Engineer: A loop tyrosine lies among the residues of this site, on a B30.2/SPRY domain-containing protein from Neognathae. The binder is a nanobody, and both chains are numbered sequentially.

Target: LSTEQYFSNVMLDPETAHPRLILSEDRKSVRWTDAEQDLPPTTPQRFDASSCVLGYQGFTLGSHYWEVEVARGRTWALGVARRSVPRKGWIPFQPEKGIWAMGRCRSRYRAFTSPVTTLPAPGETGRVRVALDYGEGQVAFYLAEREPPVFTFQKASFGGESVFPFFWVGREGTELCLRGGPPQPLCPPPIPTAAPSSSCPSPDTPRSPLLGPAAADAPLSPAPAQGAEGH

Starting binder: QVQLAESGGGLVQPGGSLRLSCSASGGTERIYVMGWYRQAPGKQRELVASIFTLLKVTTNYADSVKGRFTISRDNVEKRVYLEMNNLKPEDTAVYYCNADVRGVHYWGQGTQVTVSS

A model of the two together, with the target as the first chain:
């Protein structure tokens, strides 16, 4: 028999969410806001620079999958992160930092390997399945109707830590929606796009702020690959 | 420190039913995610069912038990239950209660379920 994968009804954990992320009331969707608002309190678990959020459940065994609707927006990343992933400062999206993810920056699709792997543009994409095999150290990404996976991290080392569903959302009206339960639309239709932000994550980009010189295409914190700052 | 205690296992004939119970005690953090796992001899531990009780109740089930098993939780008593119906020999395993507190997992000692004629 094939290895059995278990659908995980992922919910987003607001205690980890960057202050500018808006989560839906049912914890199933996330988007960025520029609007003036009271920011949530800082906690040890909250990302404070990179616009990330984690799922509530941490996995330590077995094979799990979940699906994310990515129908609108051009700048996002998703995958898994170790519990110990840095929360403060700009976070490079790299396996060495505890993140195994793929994403899109404008027209480019990437797996956030070290160095980054460019993926073929899939044409139409509305849904990404993330599949985690903890025991085998695999994180695979599928476009919803397609085999084989668009990319698989092999031999991921989780160090005996829990790994969490991981999400990053850019500023340009991108909304990610988790699919839960029986197939039905969980996300509202996308809102027409506002003016886009150009910031993209890069694991290899030196400090390259929006204010600075040209940035590389590699994912990462929006700032230099330095620890607490810049992303 | 969260402590979990299971009960309700036993020997049952194929097609029979059992109800497992797990109580949680200790710890200072609210437990939003609980579940049941099982491990048959020579196999890896696998998820059977989980229940998330933060805003509304959300459940997940392994495909092999959908329609036969039901997980539920008592909001007042910090208990989680697994009602197992139409049991099959392949359901034979040690069943473990689990609590997931933001990625820190707590386990009970396990209760044996045996489905045999």
């Amino acid at each position: 028999l094939s290895t059995e994968q278990y659908f995980s009804n992922v919910m987003l954990d607001p205690e980890t969410a960057h202050p500018r992320l808006i989560l839906s009331e049912d914890r199933k969707s996330v988007r960025w806001t520029d609007a003036e608002q009271d920011l949530p309190p800082t906690t040890p678990q909250r990302f404070d620079a990179s616009s990330c959020v984690l799922g509530y459940q941490g996995f330590t065994l077995g094979s799990h999958y979940w699906e994310v609707e990515v129908a609108r927006g051009r700048t996002w990343a998703l995958g898994v992160a170790r519990r110990s992933v840095p929360r403060k400062g700009w976070i490079p999206f790299q396996p060495e930092k505890g993140i195994w993810a793929m994403g899109r920056c404008r027209s480019r699709y990437r797996a956030f390997t070290s160095p980054v792997t460019t993926l073929p543009a899939p044409g139409e994409t509305g849904r990404v399945r993330v599949a985690l095999d903890y025991g085998e150290g695999q994180v695979a990404f599928y476009l919803a109707e397609r085999e084989p996976p668009v990319f698989t991290f092999q031999k991921a080392s989780f160090g005996g830590e829990s790994v969490f569903p991981f999400f990053w959302v850019g500023r340009e009206g991108t909304e990610l929606c988790l699919r839960g339960g029986p197939p039905q639309p969980l996300c509202p239709p996308p809102i027409p796009t506002a003016a886009p932000s150009s910031s993209c994550p890069s694991p290899d980009t030196p400090r390259s702020p929006l204010l600075g010189p040209a940035a590389a295409d590699a994912p990462l914190s929006p700032a230099p690959a330095q620890g607490a700052e810049g992303h | 420190q969260v402590q979990l205690a299971e009960s309700g296992g036993g020997l049952v004939q194929p097609g029979g039913s059992l109800r497992l119970s797990c109580s949680a005690s200790g710890g200072t953090e609210r437990i939003y995610v609980m579940g049941w796992y099982r491990q048959a001899p020579g196999k890896q531990r696998e998820l059977v069912a989980s229940i998330f009780t933060l805003l509304k109740v959300t459940t997940n089930y392994a495909d092999s038990v959908k329609g036969r098993f039901t997980i539920s939780r008592d909001n007042v008593e910090k208990r989680v239950y697994l009602e197992m119906n139409n049991l099959k020999p392949e359901d034979t395993a040690v069943y473990y209660c689990n609590a997931d507190v933001r990625g820190v997992h707590y386990w009970g000692q396990g209760t044996q379920v045996t489905v045999s004629s």

Analyst: That tyrosine is the target's Tyr56, and the site is mostly loops. Every structure and binding outcome here is computed, not measured.

Engineer: With Asp100Gln in the binder's CDR3, would you call the mutant stronger or weaker?

Analyst: Weaker, by prediction. Asp100 hydrogen bonds to the backbone of the target's Gly58, whereas the mutant has no reliable placement. The longer, neutral glutamine may be a poor match for that bond's geometry.

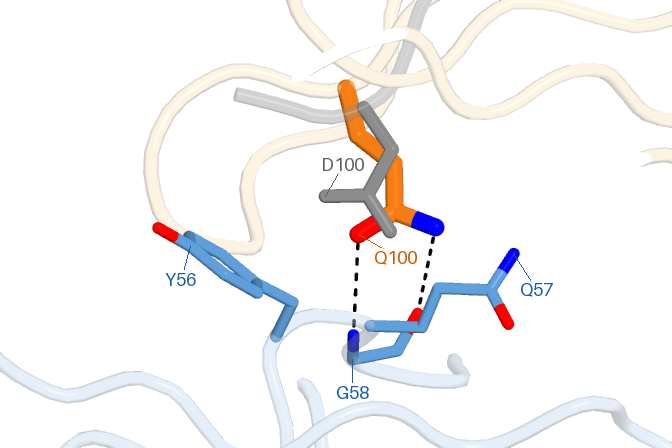
Asp100Gln near the target's Tyr56, Gln57 and Gly58, with the old side chain gray, the new one orange and target residues blue. Only one of the repeated predictions is pictured each time, with dashes for its possible hydrogen bonds; the description keeps to bonds found in a majority of the models.

Engineer: Does Tyr32Phe in CDR1, together with Ser50Gln in CDR2, tend to improve or spoil binding?

Analyst: The pair is predicted to do neither. Phe32 rests against the target's Tyr56 as the tyrosine does, and Gln50 hydrogen bonds to the target's Gln57, which serine only grazes. However, the binder's Phe52 loses contact with Tyr56, and its Thr58 with the target's Asn9. Gains and losses may cancel, and the parent sequence stays.

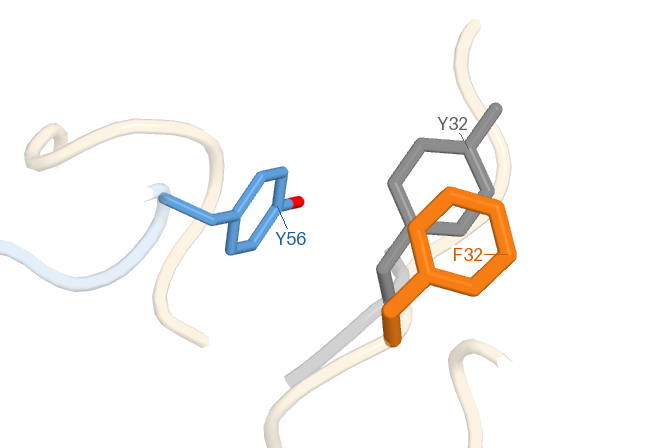
Tyr32Phe beside the target's Tyr56.

Engineer: Would you expect Arg102Tyr with Val104Ile, both in CDR3, to destabilise the complex?

Analyst: Yes, it is likely to be greatly destabilised. Arg102 forms a salt bridge with the target's Asp13 and lies against its Glu15 and Tyr56, while Val104 just brushes its Arg83. The mutant finds no convincing pose. I suspect the lost charge, but this pair cannot separate the two substitutions.

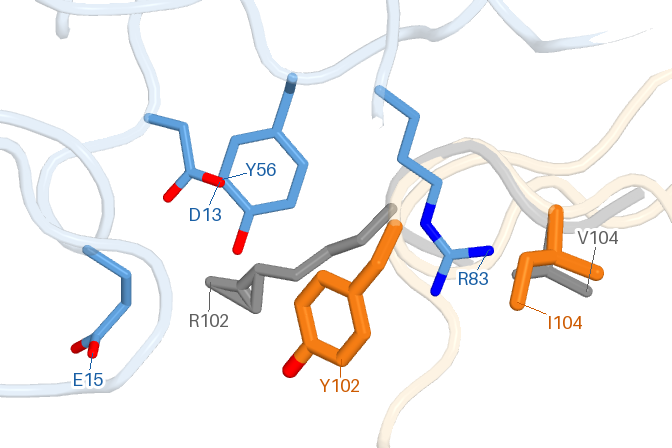
Arg102Tyr and Val104Ile laid onto the parent's pose, with the target's Asp13, Glu15, Tyr56 and Arg83.

Engineer: In which direction does Asp100Gly push binding?

Analyst: Sharply downward in the prediction, with no dependable pose. Glycine has no side chain to reach the backbone of the target's Gly58, and it may also loosen CDR3. The starting sequence remains the parent.

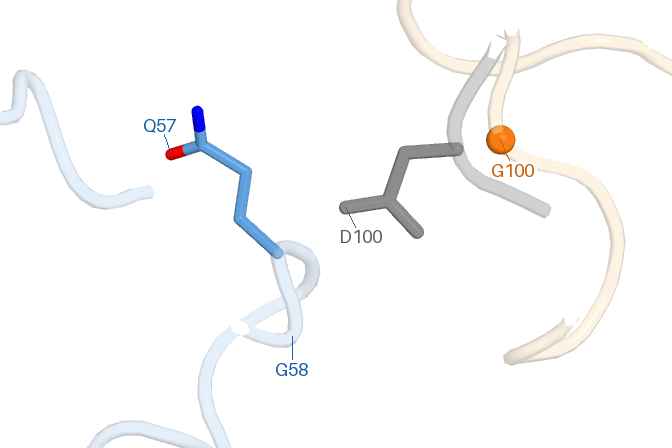
Asp100Gly laid onto the parent's pose, near the target's Gln57 and Gly58.

Engineer: What does Arg102Tyr alone do to affinity?

Analyst: It greatly lowers predicted affinity, so this substitution is damaging even without Val104Ile. Again the binder cannot be placed with confidence. A bulky neutral ring seems a poor replacement for a flexible cation beside the target's acidic Asp13 and Glu15.

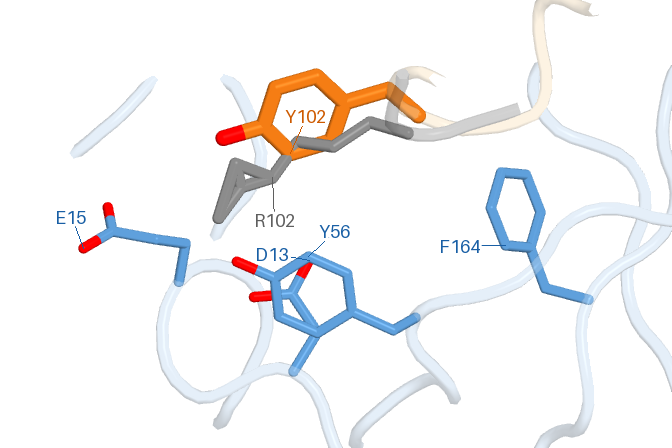
Arg102Tyr laid onto the parent's pose, with the target's Asp13, Glu15, Tyr56 and Phe164.

Engineer: Would Arg102Lys make a stronger or weaker binder?

Analyst: A weaker one, as modelled. Lysine forms salt bridges with the target's Asp13 and Glu15, and its backbone hydrogen bonds to the target's Arg83. The binder's His105 also gains contact with the target's Thr60. But arginine's packing against Glu15 and Tyr56 goes, as does a hydrogen bond from the binder's Glu46 to the target's Tyr6. Those losses may outweigh the gains, and arginine stays.

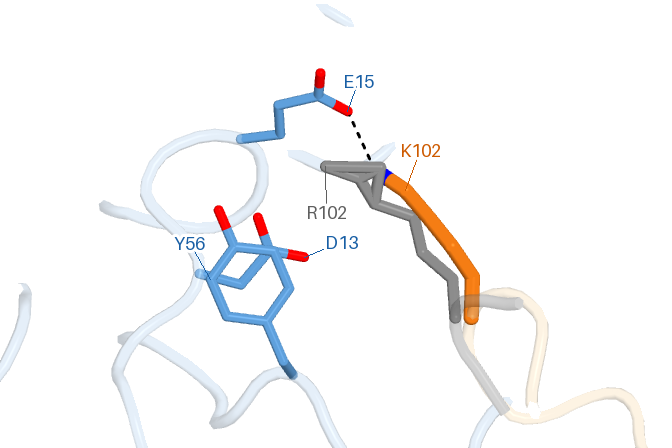
Arg102Lys among the target's Asp13, Glu15 and Tyr56.

Engineer: Does His105Asn, further along CDR3, improve or spoil binding?

Analyst: It is predicted to spoil it badly. His105 hydrogen bonds to the backbone of the target's Gly58, and the mutant has no trustworthy pose. Asparagine is polar too, but may lack the shape that this spot needs.

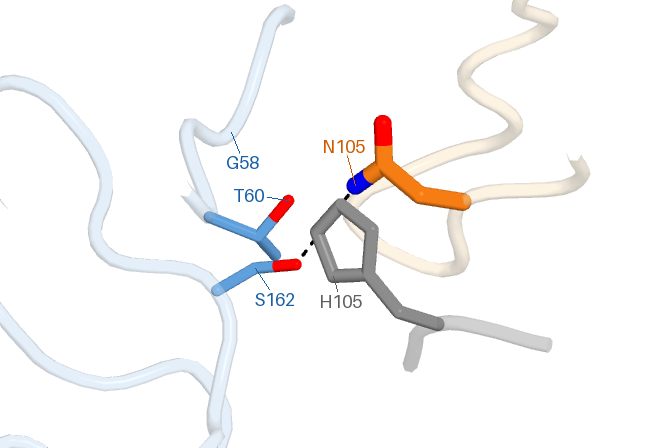
His105Asn near the target's Gly58, Thr60 and Ser162.

Engineer: Would you expect Leu55Lys in CDR2 to destabilise the complex?

Analyst: No, the complex is likely to be greatly stabilised. Leucine lies against the target's Asp26 and Arg27, a charged surface for a greasy side chain. Lysine instead makes a salt bridge with the target's Glu25, and presumably suits these polar surroundings better. This mutant becomes the parent sequence.

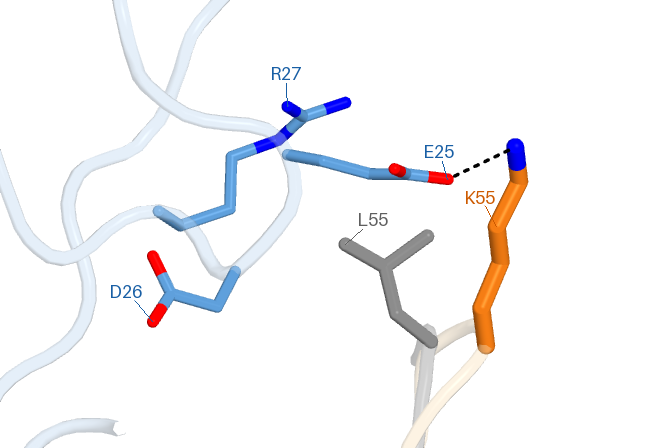
Leu55Lys beside the target's Glu25, Asp26 and Arg27.

Engineer: Which way does Val104Tyr move binding?

Analyst: Downward, by prediction. Valine hardly meets the target's Arg83, whereas tyrosine both lies against it and hydrogen bonds to it. The binder's Val33 also gains contact with the target's Tyr56. These added contacts do not explain the decline, and valine stays.

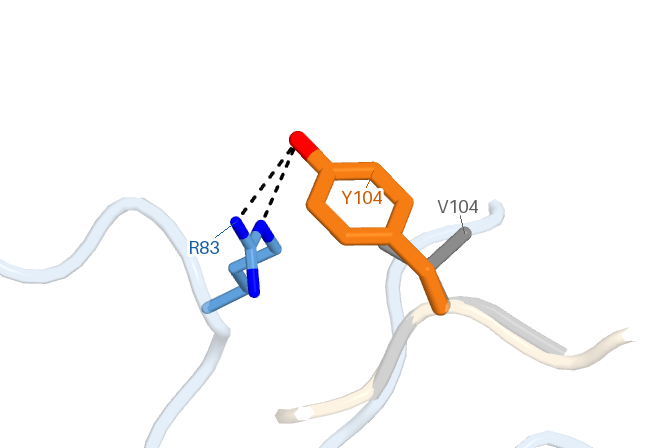
Val104Tyr beside the target's Arg83.

Engineer: What does Arg102Asp do to affinity?

Analyst: It lowers the expected affinity steeply. In this parent, Arg102 forms salt bridges with both Asp13 and Glu15 of the target. Aspartate would bring a negative charge to those two carboxylates, and repulsion plausibly explains why no firm pose emerges.

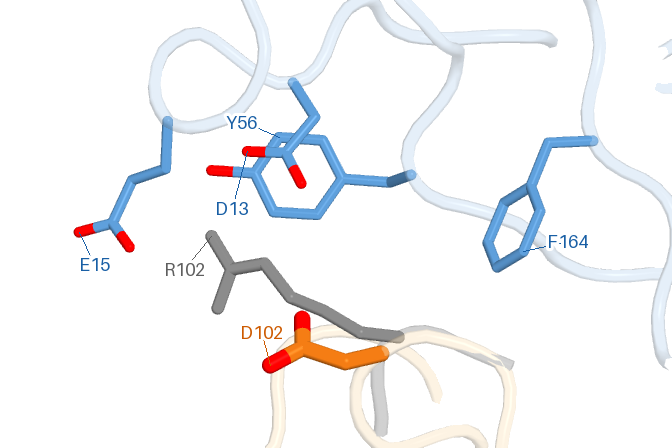
Arg102Asp laid onto the parent's pose, with the target's Asp13, Glu15, Tyr56 and Phe164.

Engineer: Is an Arg102Asn mutant stronger or weaker?

Analyst: Much weaker in the prediction, and its placement is uncertain. Asparagine is neutral, so avoiding repulsion is apparently not enough. It lacks the charge for arginine's salt bridges to the target's Asp13 and Glu15.

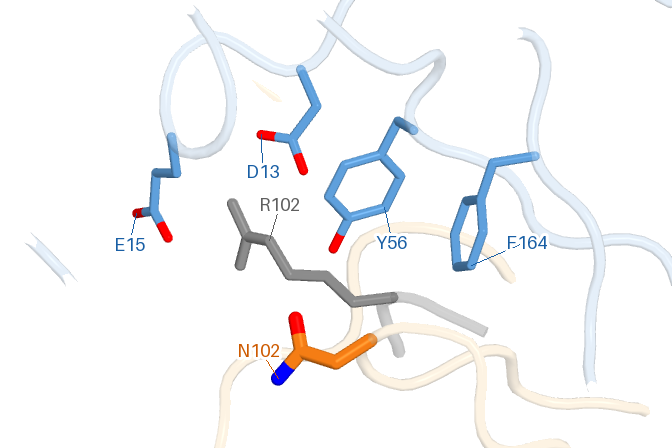
Arg102Asn near the target's Asp13, Glu15, Tyr56 and Phe164.

Engineer: Does His105Gln tend to help binding or harm it?

Analyst: It is predicted to harm it severely. Glutamine keeps histidine's hydrogen bond to the backbone of the target's Gly58, so the contacts do not account for the loss. With both amides faring poorly, I infer that the ring offers something beyond that bond. The parent sequence is still the Leu55Lys mutant.

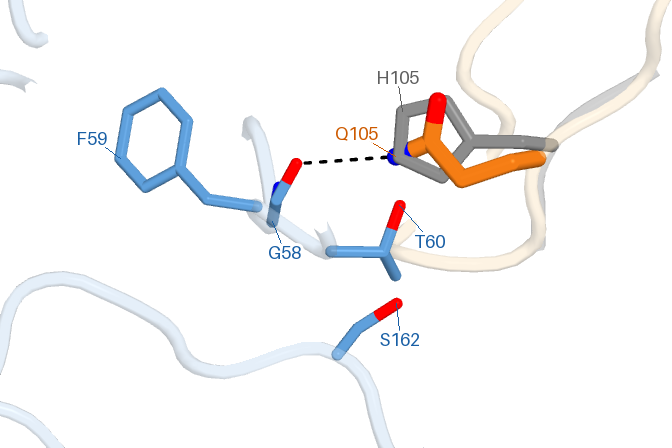
His105Gln near the target's Gly58, Phe59, Thr60 and Ser162.

Engineer: Would Ser50Thr in CDR2 destabilise the complex?

Analyst: No, it is likely to stabilise it. Serine has no lasting target contact in this parent, while threonine hydrogen bonds to the target's Tyr6 through both backbone and side chain. Its extra methyl group may help hold the hydroxyl in a useful orientation. Thr50 joins Lys55 in the parent sequence.

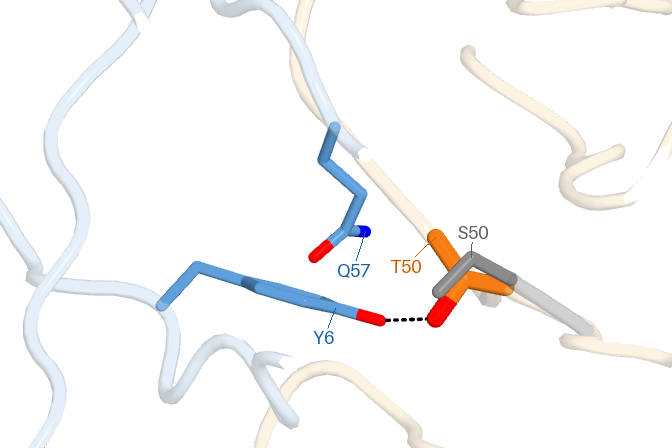
Ser50Thr with the target's Tyr6 and Gln57.

Engineer: On that parent, in which direction does Arg102Lys push binding?

Analyst: Nowhere; predicted binding stays about level. Arginine here has a salt bridge to the target's Asp13 and rests on its Glu15, while lysine bridges to Glu15 instead. Both make a backbone hydrogen bond to the target's Arg83, and the mutant's His105 gains contact with the target's Thr60. Either cation seems workable in this background, but lysine brings no advantage and arginine stays.

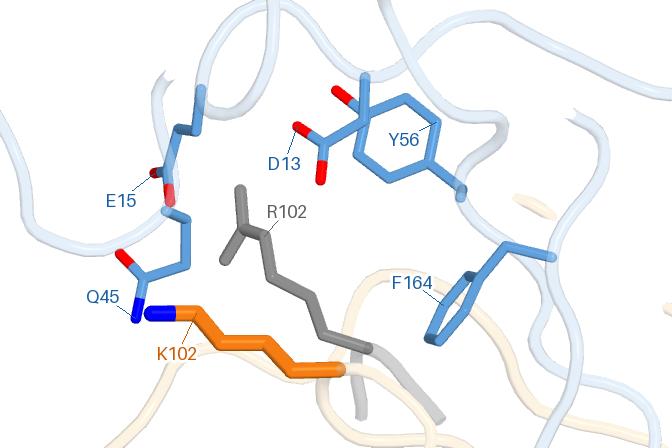
Arg102Lys among the target's Asp13, Glu15, Gln45, Tyr56 and Phe164.

Engineer: How does Arg102Ser affect affinity?

Analyst: It lowers the computed affinity. The backbone bond to the target's Arg83 survives, but the salt bridge to its Asp13 and the packing on its Glu15 are gone, which again points to the value of a long cation. The drop is milder than with asparagine, though the parents differ, so I cannot attribute that to serine itself.

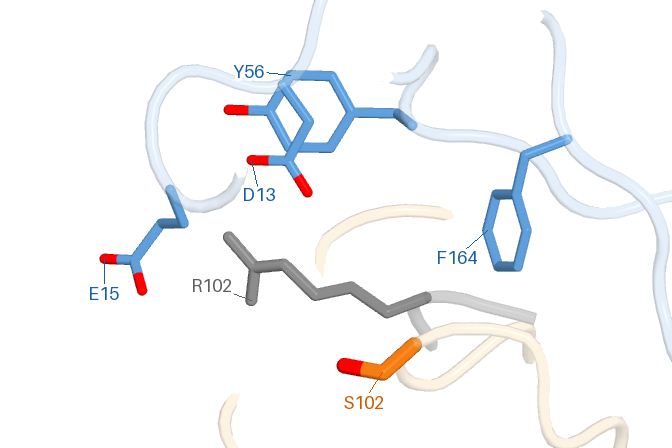
Arg102Ser near the target's Asp13, Glu15, Tyr56 and Phe164.

Engineer: With Thr28Ser in CDR1 and Thr58Val in CDR2, is the binder stronger or weaker?

Analyst: Stronger, as modelled. Neither residue at position 28 holds a target contact. Val58 sits against the target's Met11 as threonine does, and replacing a hydroxyl with a methyl may suit that nonpolar neighbour. The binder's Val33 gains contact with the target's Tyr56, while its Arg102 trades packing on the target's Glu15 for a salt bridge there and meets the target's Gln45. Neither substitution can be credited alone, and both enter the parent sequence.

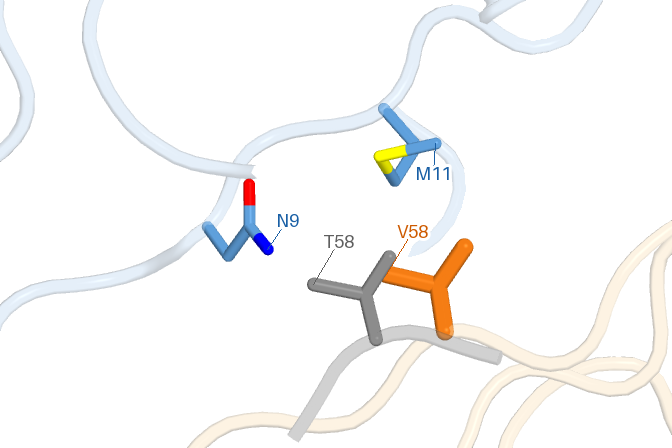
Thr58Val beside the target's Asn9 and Met11.

Engineer: Does Leu54Asp in CDR2 improve or spoil binding?

Analyst: It is predicted to spoil it. Leucine nestles against the target's Met11 and Tyr56, and aspartate gives that up for a salt bridge with the target's Arg27. The binder's Val33 also loses Tyr56, although its Val58 gains the target's Asn9 and its Arg102 regains packing on the target's Glu15. The salt bridge apparently cannot repay the lost hydrophobic contact, so leucine stays.

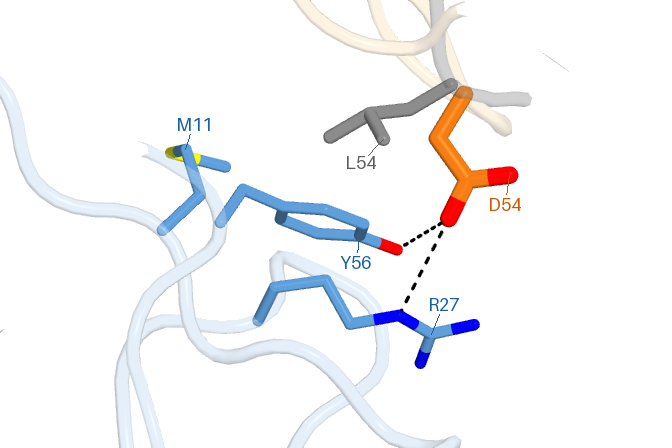
Leu54Asp among the target's Met11, Arg27 and Tyr56.

Engineer: Which design comes out best overall?

Analyst: The one carrying Thr28Ser, Ser50Thr, Leu55Lys and Thr58Val. It is predicted to bind far better than the start, with a confidently modelled interface.

Final binder: QVQLAESGGGLVQPGGSLRLSCSASGGSERIYVMGWYRQAPGKQRELVATIFTLKKVVTNYADSVKGRFTISRDNVEKRVYLEMNNLKPEDTAVYYCNADVRGVHYWGQGTQVTVSS

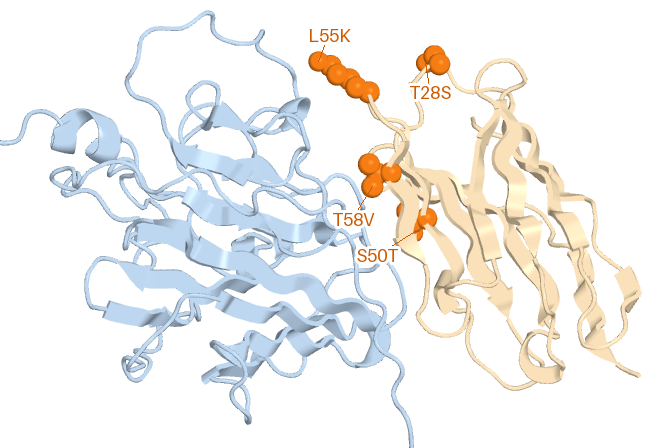
The whole final complex, with the target pale blue, the binder pale orange and the side chains that differ from the start as orange spheres.

Engineer: So what does this target want from a binder?

Analyst: The predictions favor nonpolar and aromatic cover over the target's Met11 and Tyr56, supplied by the binder's Tyr32, Val33, Phe52, Leu54 and Val58. In the framework, Tyr37 and Trp107 rest on the target's Leu61, while Leu47, Asn60 and Ala62 meet its Tyr6, though none of those five is varied here.

In CDR3, they favor a long cation at position 102, preferably arginine, facing the target's Asp13 and Glu15, along with Asp100 and His105 bonded to the backbone of its Gly58. In CDR2, they favor lysine at 55 and threonine at 50, although the bonds these first make to the target's Glu25 and Tyr6 are not evident in the final model.

They disfavor neutral or acidic residues at binder position 102, glutamine or glycine at 100, and amides at 105. They also disfavor tyrosine at 104 and aspartate at 54, where a new hydrogen bond or salt bridge still comes with weaker predicted binding.